Biochemist: The target is an archaeal KaiC-like domain-containing protein, and the site mixes greasy side chains on strands and a helix with charged and hydroxyl groups. How does a binder cover the first kind while satisfying the second?

The target sequence is: MSLRMSRSDDMASGIPAVDSAVHLAVESGCGGTTFALQQARMVLEGDGRVVWVCFQQPDPDRFSQLFGVLPPATLARFHRLVAGELMSQGIDSARELADSMSSIQLIVVDDWTPVTGHVSAMTLASVAALAGSDFADRGGILLVSAAYSDASGKRVGGGLKARGENRLSEFGFSTWWLQTDESGVGRRRVRVGEEEIALRLETEGFEKS

The starting 68-residue minibinder is: MRTKEEIIKRLINYLKNRGGVPEEELEELSLSALIELLLFTGMTPEQVKKFVEEGIDPEEYAKKYIKQ

A model of the two together, with the target as the first chain:
Amino acid sequence: MSLRMSRSDDMASGIPAVDSAVHLAVESGCGGTTFALQQARMVLEGDGRVVWVCFQQPDPDRFSQLFGVLPPATLARFHRLVAGELMSQGIDSARELADSMSSIQLIVVDDWTPVTGHVSAMTLASVAALAGSDFADRGGILLVSAAYSDASGKRVGGGLKARGENRLSEFGFSTWWLQTDESGVGRRRVRVGEEEIALRLETEGFEKS
Amino acid sequence: MRTKEEIIKRLINYLKNRGGVPEEELEELSLSALIELLLFTGMTPEQVKKFVEEGIDPEEYAKKYIKQ
Repeated sequence: MSLRMSRSDDMASGIPAVDSAVHLAVESGCGGTTFALQQARMVLEGDGRVVWVCFQQPDPDRFSQLFGVLPPATLARFHRLVAGELMSQGIDSARELADSMSSIQLIVVDDWTPVTGHVSAMTLASVAALAGSDFADRGGILLVSAAYSDASGKRVGGGLKARGENRLSEFGFSTWWLQTDESGVGRRRVRVGEEEIALRLETEGFEKS
Repeated sequence: MRTKEEIIKRLINYLKNRGGVPEEELEELSLSALIELLLFTGMTPEQVKKFVEEGIDPEEYAKKYIKQ
């Protein structure tokens, strides 16, 4: 207990906490999975449970860097499903579990849609059901995907778009943007609504600059 | 062949021994939620089906044949 921190106390790094429906659109190389693991770590350290659905496992080195210091009992509250091509089913499973287990405070869906091609209609339906679930009224939902260029190339908002952004907005998601920052190597920015927060990428995750 | 109650008991016994979720919380879960939780232990859908229908624990099976 002496090493435990609440979610509000865990804001010492200064990164915004995901406590509602958020779609994180990530410019290539900016650390979307790191940001998501850090969100999960904040919940775990606050005695919550995390449900993590992903297309592929996070980088083992990055996982170890962020989670390796956590006690086994804390790590046991991290529930991971590598869904791969069964992403729609994985999201449905996460929703069912979170609706049944009040201790779950965050659902992460990492790489929720393919890098190329259209977003699957089945996956969008599962995301809509998750956004409309009882869990959505009380917990955080974090979808992570790569930002992309329109078919015509560079566009507004730094020339990048978020996959499924219009549909996700209809479902109640806010889009956050994780992008490079011109101030230097390892520097990033996360845009939350009208606010931009400068970040520094460290071994143990992002810190507000 | 197995009753819903027998399946639930098997799921709870398996899950409580793996840690992570206290038995009292497992006892509040529906059968469907318990089955979903098996997927999050790393079982494939096929392994979940075999465990639910036949009681085949993939880790016990693997220990018997792979470590020899």

Structural biologist: All structures and binding effects here come from prediction, not from laboratory measurement. At the start, the binder's third helix lays F40 across the target's strands and neighboring helix, while binder loops reach target R49 and M101. Each variant is compared with the reference, the best design up to that point.

Biochemist: Binder A33 only grazes the target's E96, L97 and S100. What does A33->V do?

Structural biologist: It gives a predicted gain and becomes the reference. Valine rests against target S100, so its extra methyl groups probably fill space that alanine leaves open.

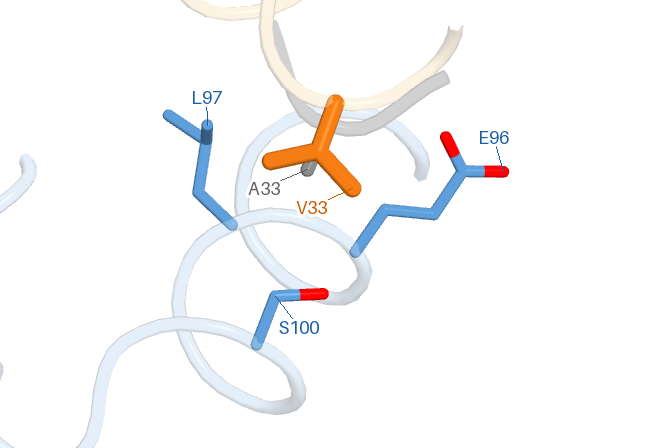
A33->V near target E96, L97 and S100, with the old side chain gray, the new one orange and target residues blue. These views use one predicted model apiece and draw its polar contacts as dashes; only those that persist from model to model count as bonds in the text.

Biochemist: And G20->L with L29->W? The glycine's backbone hydrogen-bonds to target R49, and the leucine lies against target S100 and M101.

Structural biologist: That is a large predicted loss, with no reliable placement of the binder. The loop may need glycine's flexibility, or tryptophan may be too bulky.

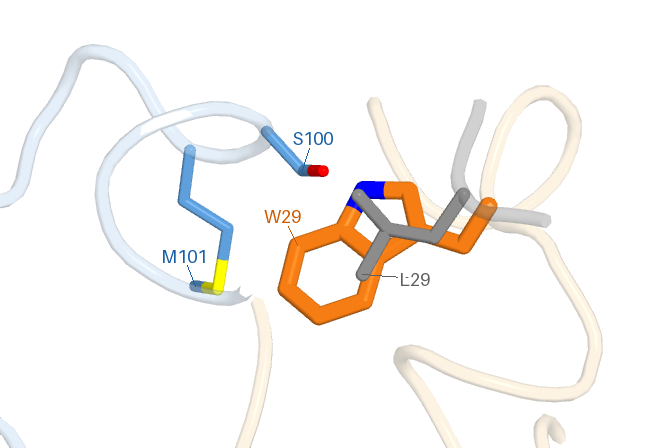
L29->W beside target S100 and M101, overlaid on the reference pose.

Biochemist: Suppose G20->D alters that same R49 partner, and L37->A shortens a side chain touching target L97.

Structural biologist: The pair is predicted to impair binding severely, and the docking becomes uncertain. Aspartate might suit arginine's charge, but it restricts the backbone, while alanine offers less hydrophobic surface.

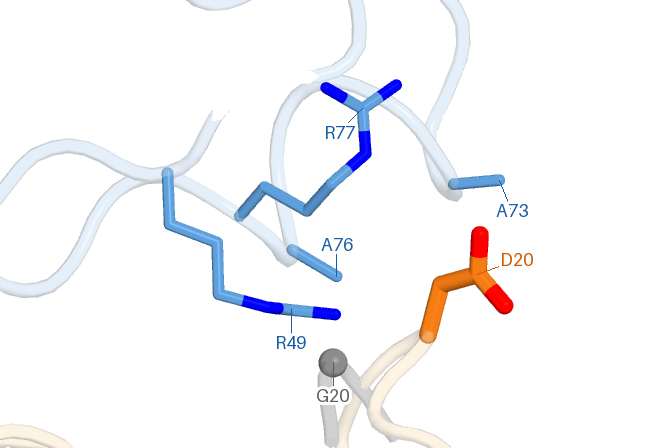
G20->D with target R49, A73, A76 and R77.

Biochemist: Binder E25 hydrogen-bonds to target S103. How does E25->L fare?

Structural biologist: It brings a predicted loss. Leucine reaches target M101, but that contact apparently doesn't repay the missing hydrogen bond.

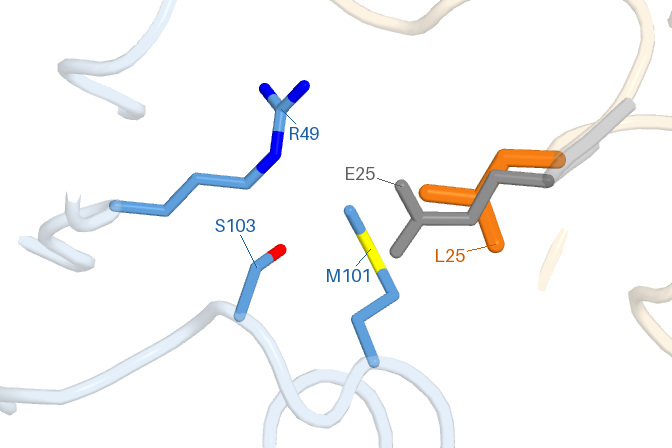
E25->L with target R49, M101 and S103.

Biochemist: What about S32->N, E36->K and Q47->E together? In the reference, S32 and Q47 have no lasting contacts, while E36 hydrogen-bonds to target S93, touches S93 and L97, and sits near target E96.

Structural biologist: These are predicted to improve binding, and all three carry forward. K36 lies along target S93 and E96 and forms a salt bridge with the latter, N32 brushes E96, and E47 makes no stable contact. Turning repulsion into attraction is a plausible cause, though the lysine isn't tested alone.

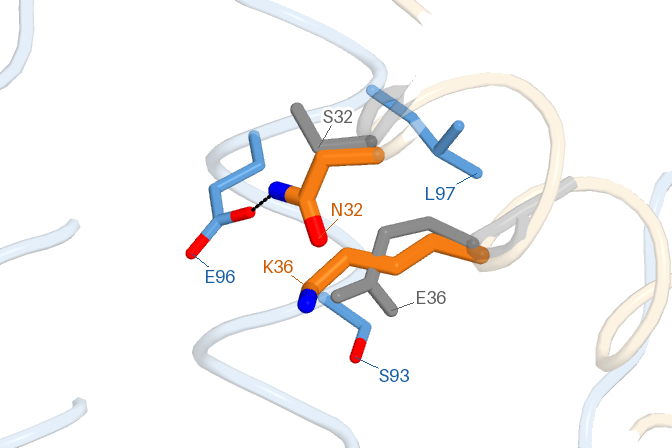
E36->K and S32->N with target S93, E96 and L97.

Biochemist: Take G19->R, E25->S and L39->F. G19 skims target R49, A76 and H79, E25 bonds to target S103, and L39 skims target R80, L81 and S93.

Structural biologist: The predicted loss is large, and no dependable complex emerges. Serine may be too short to reach S103, or either enlarged residue may crowd the interface.

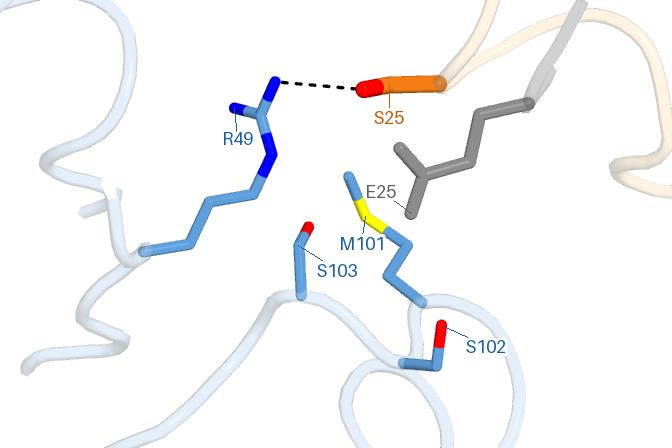
E25->S with target R49, M101, S102 and S103.

Biochemist: K36 has its salt bridge, and F40 contacts the target's V51, V53, H79, R80, L81, S93, A94 and L97. What happens with K36->Q and F40->N?

Structural biologist: They are predicted to impair binding greatly, leaving the binder's position unresolved. Glutamine lacks the charge, and asparagine is probably too small and polar for that largely hydrophobic pocket.

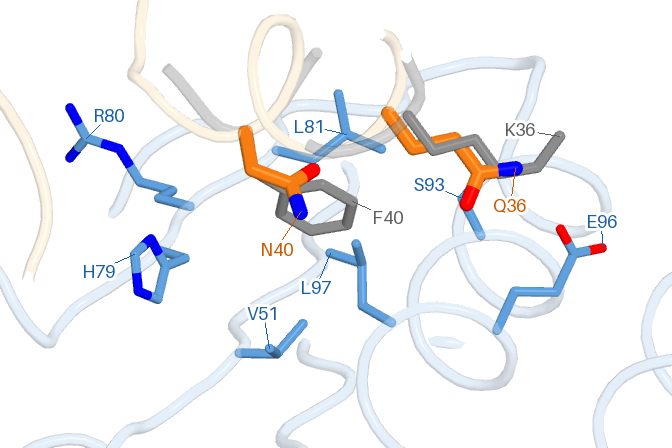
F40->N and K36->Q overlaid on the reference pose, with target V51, H79, R80, L81, S93, E96 and L97.

Biochemist: Consider V21->N, V33->E and L39->F. The valines touch target M101 and S100 respectively, and L39 has its glancing contacts.

Structural biologist: A large predicted loss follows, without a trustworthy arrangement. Two nonpolar contacts turn polar, and E33 could repel target E96, but the phenylalanine may also contribute.

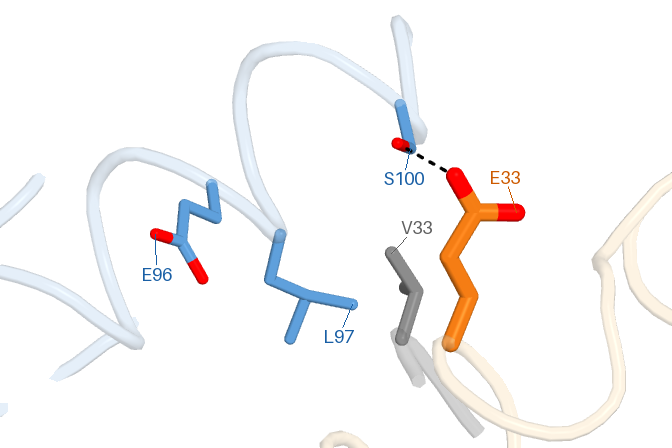
V33->E with target E96, L97 and S100.

Biochemist: How about N32->Q and L39->I? N32 just brushes target E96, and L39 lightly touches target R80, L81 and S93.

Structural biologist: Conservative as they look, they cause a large predicted loss. Q32 holds no lasting contact, while I39 settles against target L81. Isoleucine's branching near the backbone may suit the helix less well, but the contacts don't explain so steep a drop.

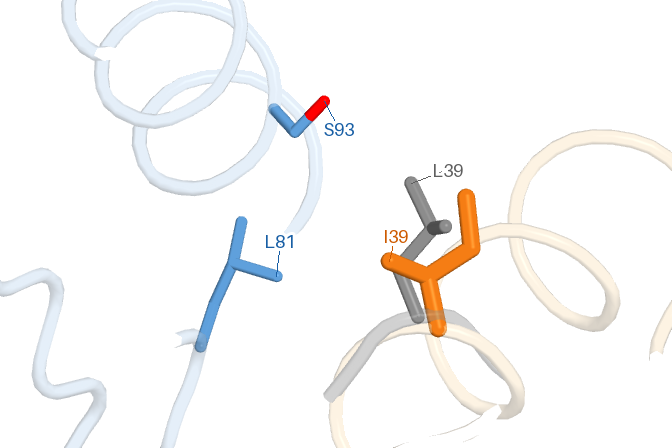
L39->I with target L81 and S93.

Biochemist: And V21->I with L29->M, where both original residues touch target M101 and L29 also touches S100?

Structural biologist: That combination is predicted to impair binding sharply. I21 reaches target R49, H79 and M101, and binder G19 gains a backbone hydrogen bond to R49, but M29 keeps only M101. Leucine's fit against S100 may matter; added contacts evidently guarantee nothing.

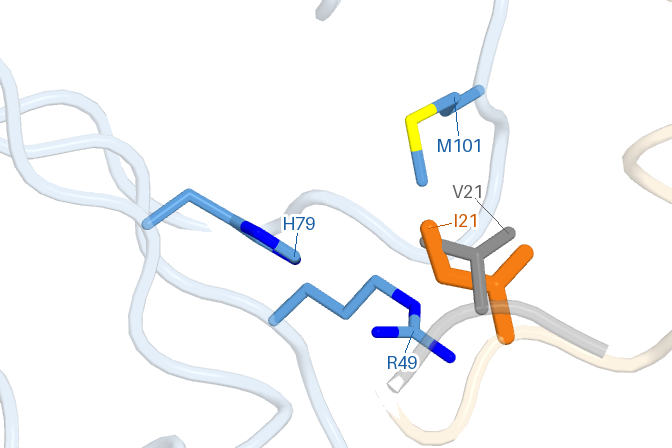
V21->I with target R49, H79 and M101.

Biochemist: What if L29->M, at that S100 and M101 contact, comes with L37->R, at the contact with target L97?

Structural biologist: The result is a large predicted loss with no convincing binding mode. Arginine would put a charge against a greasy surface, although the methionine could share responsibility.

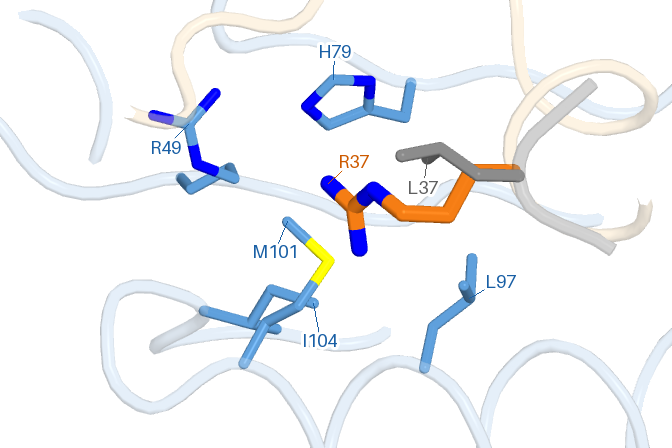
L37->R overlaid on the reference pose, with target R49, H79, L97, M101 and I104.

Biochemist: Then there are K36->W and F40->W, replacing the partner of target E96 and the ring in the pocket.

Structural biologist: They are predicted to impair binding heavily, and the binder finds no secure position. The salt bridge is no longer possible, and an indole may overfill the pocket.

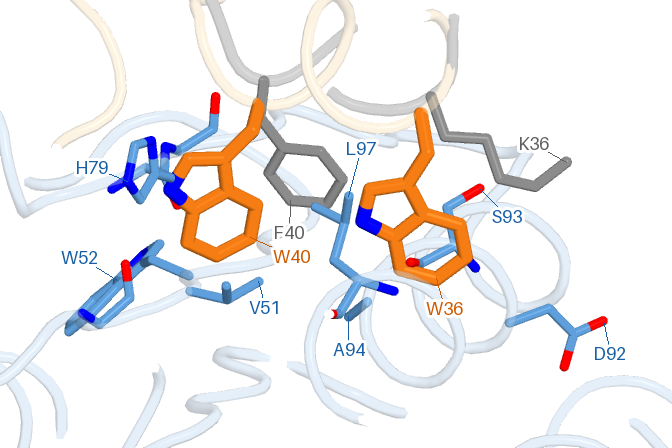
F40->W and K36->W overlaid on the reference pose, with target residues including V51, H79, S93 and L97.

Biochemist: What of V21->L, L29->K and L39->M? The first two sit against target M101, L29 also against S100, and L39 grazes the area around target L81.

Structural biologist: Together they produce a large predicted loss. L21 touches target R49 and M101, K29 hydrogen-bonds to the backbone of target S100, and M39 meets target L81. Binder F40 and G42 gain backbone bonds to target R80, but E25 loses target S103. That bond and L29's packing may be worth more than the additions.

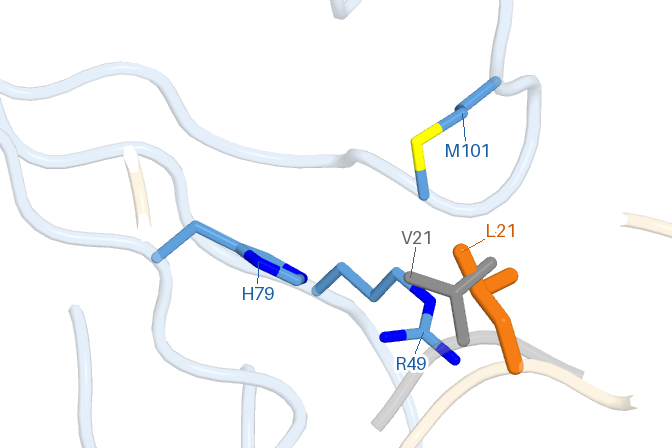
V21->L with target R49, H79 and M101.

Biochemist: G20 bonds to target R49, and L37 leans on target L97. What do G20->V and L37->P do?

Structural biologist: The predicted loss is severe, and the pose is undetermined. Proline probably disrupts the helix carrying F40, and valine may strain the loop.

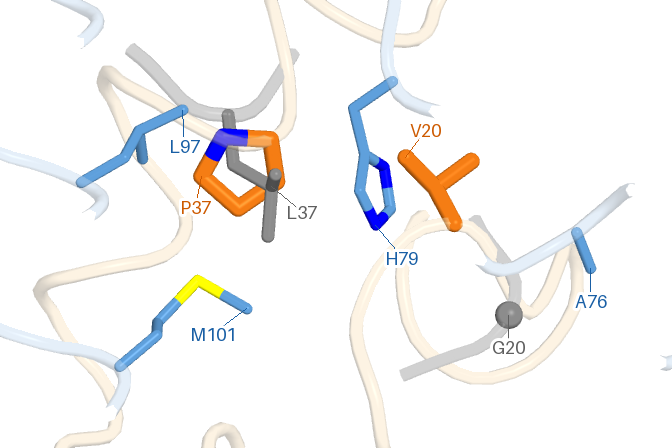
G20->V and L37->P overlaid on the reference pose, with target A76, H79, L97 and M101.

Biochemist: Neither I35 nor T41 of the binder has a stable target contact. How do I35->E and T41->N compare?

Structural biologist: They yield a predicted gain and join the reference. N41 hydrogen-bonds to target H79, and F40 gains a backbone hydrogen bond with target R80, while E35 still has no partner. Those bonds may secure the pocket's edge, though neither substitution is isolated.

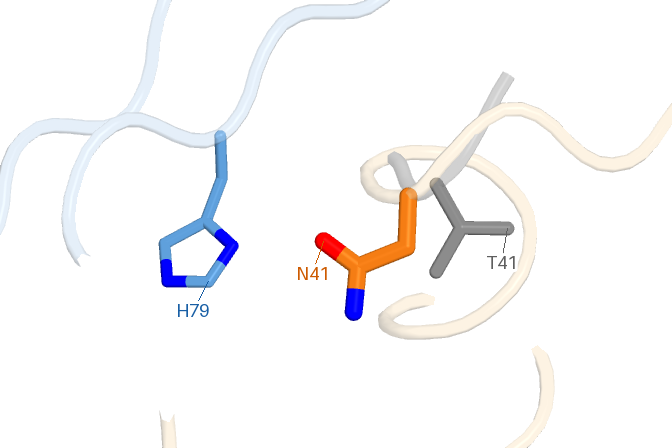
T41->N with target H79.

Biochemist: And R18->Y with I66->K? R18 scarcely reaches target A76, and I66 has no persistent contact.

Structural biologist: This pair is predicted to improve binding and is kept. Neither new residue holds on to the target, but binder L37 now touches target H79. Any effect is presumably indirect, and the contacts leave its cause unclear.

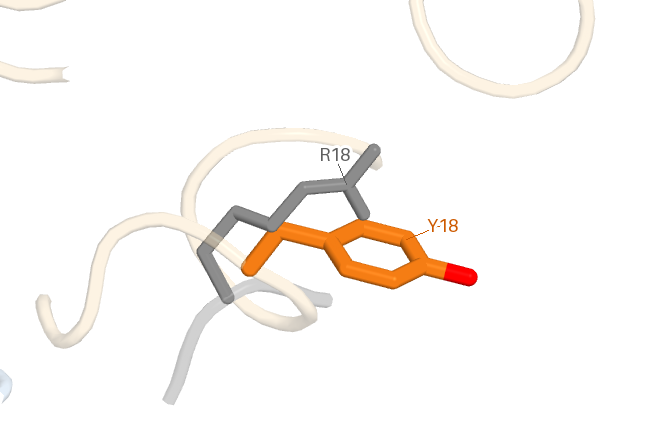
R18->Y, with no target residue near enough to show.

Biochemist: F40 fills its pocket and has that backbone bond to target R80. What about F40->R?

Structural biologist: It is a large predicted loss by itself, with no credible docking. Burying a charge among target V51, V53, L81 and L97 is probably costly, and the flexible chain is a poor substitute for the ring.

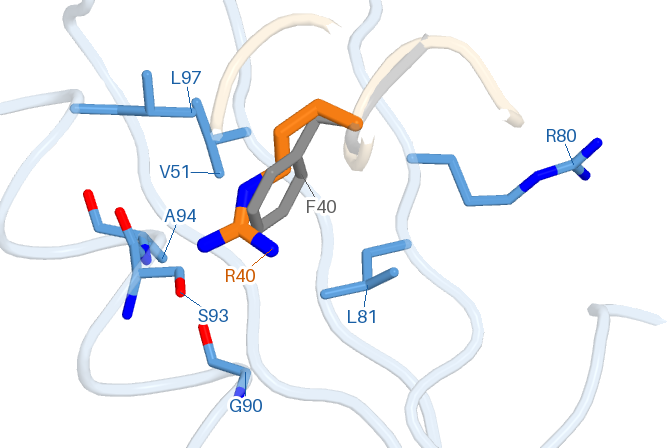
F40->R overlaid on the reference pose, with target V51, R80, L81, G90, S93, A94 and L97.

Biochemist: Which design comes out best overall?

Structural biologist: The one carrying R18->Y, S32->N, A33->V, I35->E, E36->K, T41->N, Q47->E and I66->K. It shows a large predicted gain over the start, with a confidently modelled interface.

Its sequence is: MRTKEEIIKRLINYLKNYGGVPEEELEELSLNVLEKLLLFNGMTPEEVKKFVEEGIDPEEYAKKYKKQ

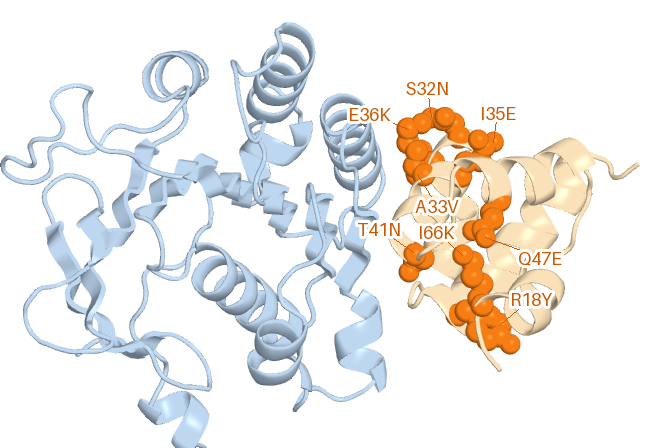
The final complex, with the target pale blue, the binder pale orange and side chains changed from the start as orange spheres.

Biochemist: So what does this target want from a binder?

Structural biologist: The predictions favor phenylalanine at binder position 40 in the hydrophobic pocket, supported by aliphatic side chains: L37 against target H79, L97 and M101, V33 against S100, and V21 and L29 against M101. Around that core they favor matched polar groups, with K36 and N32 facing target E96, E25 bonding to S103, N41 to H79, and G20's backbone to R49.

They argue against charge at position 40, losing E25's hydrogen bond, and probably an acid facing target E96. Variants that replace G20, V21, L29, L37 or L39 all fare much worse, even with similar side chains, but always carry several substitutions. Keeping those residues is therefore prudent, though only V33, E25 and F40 are supported by single substitutions.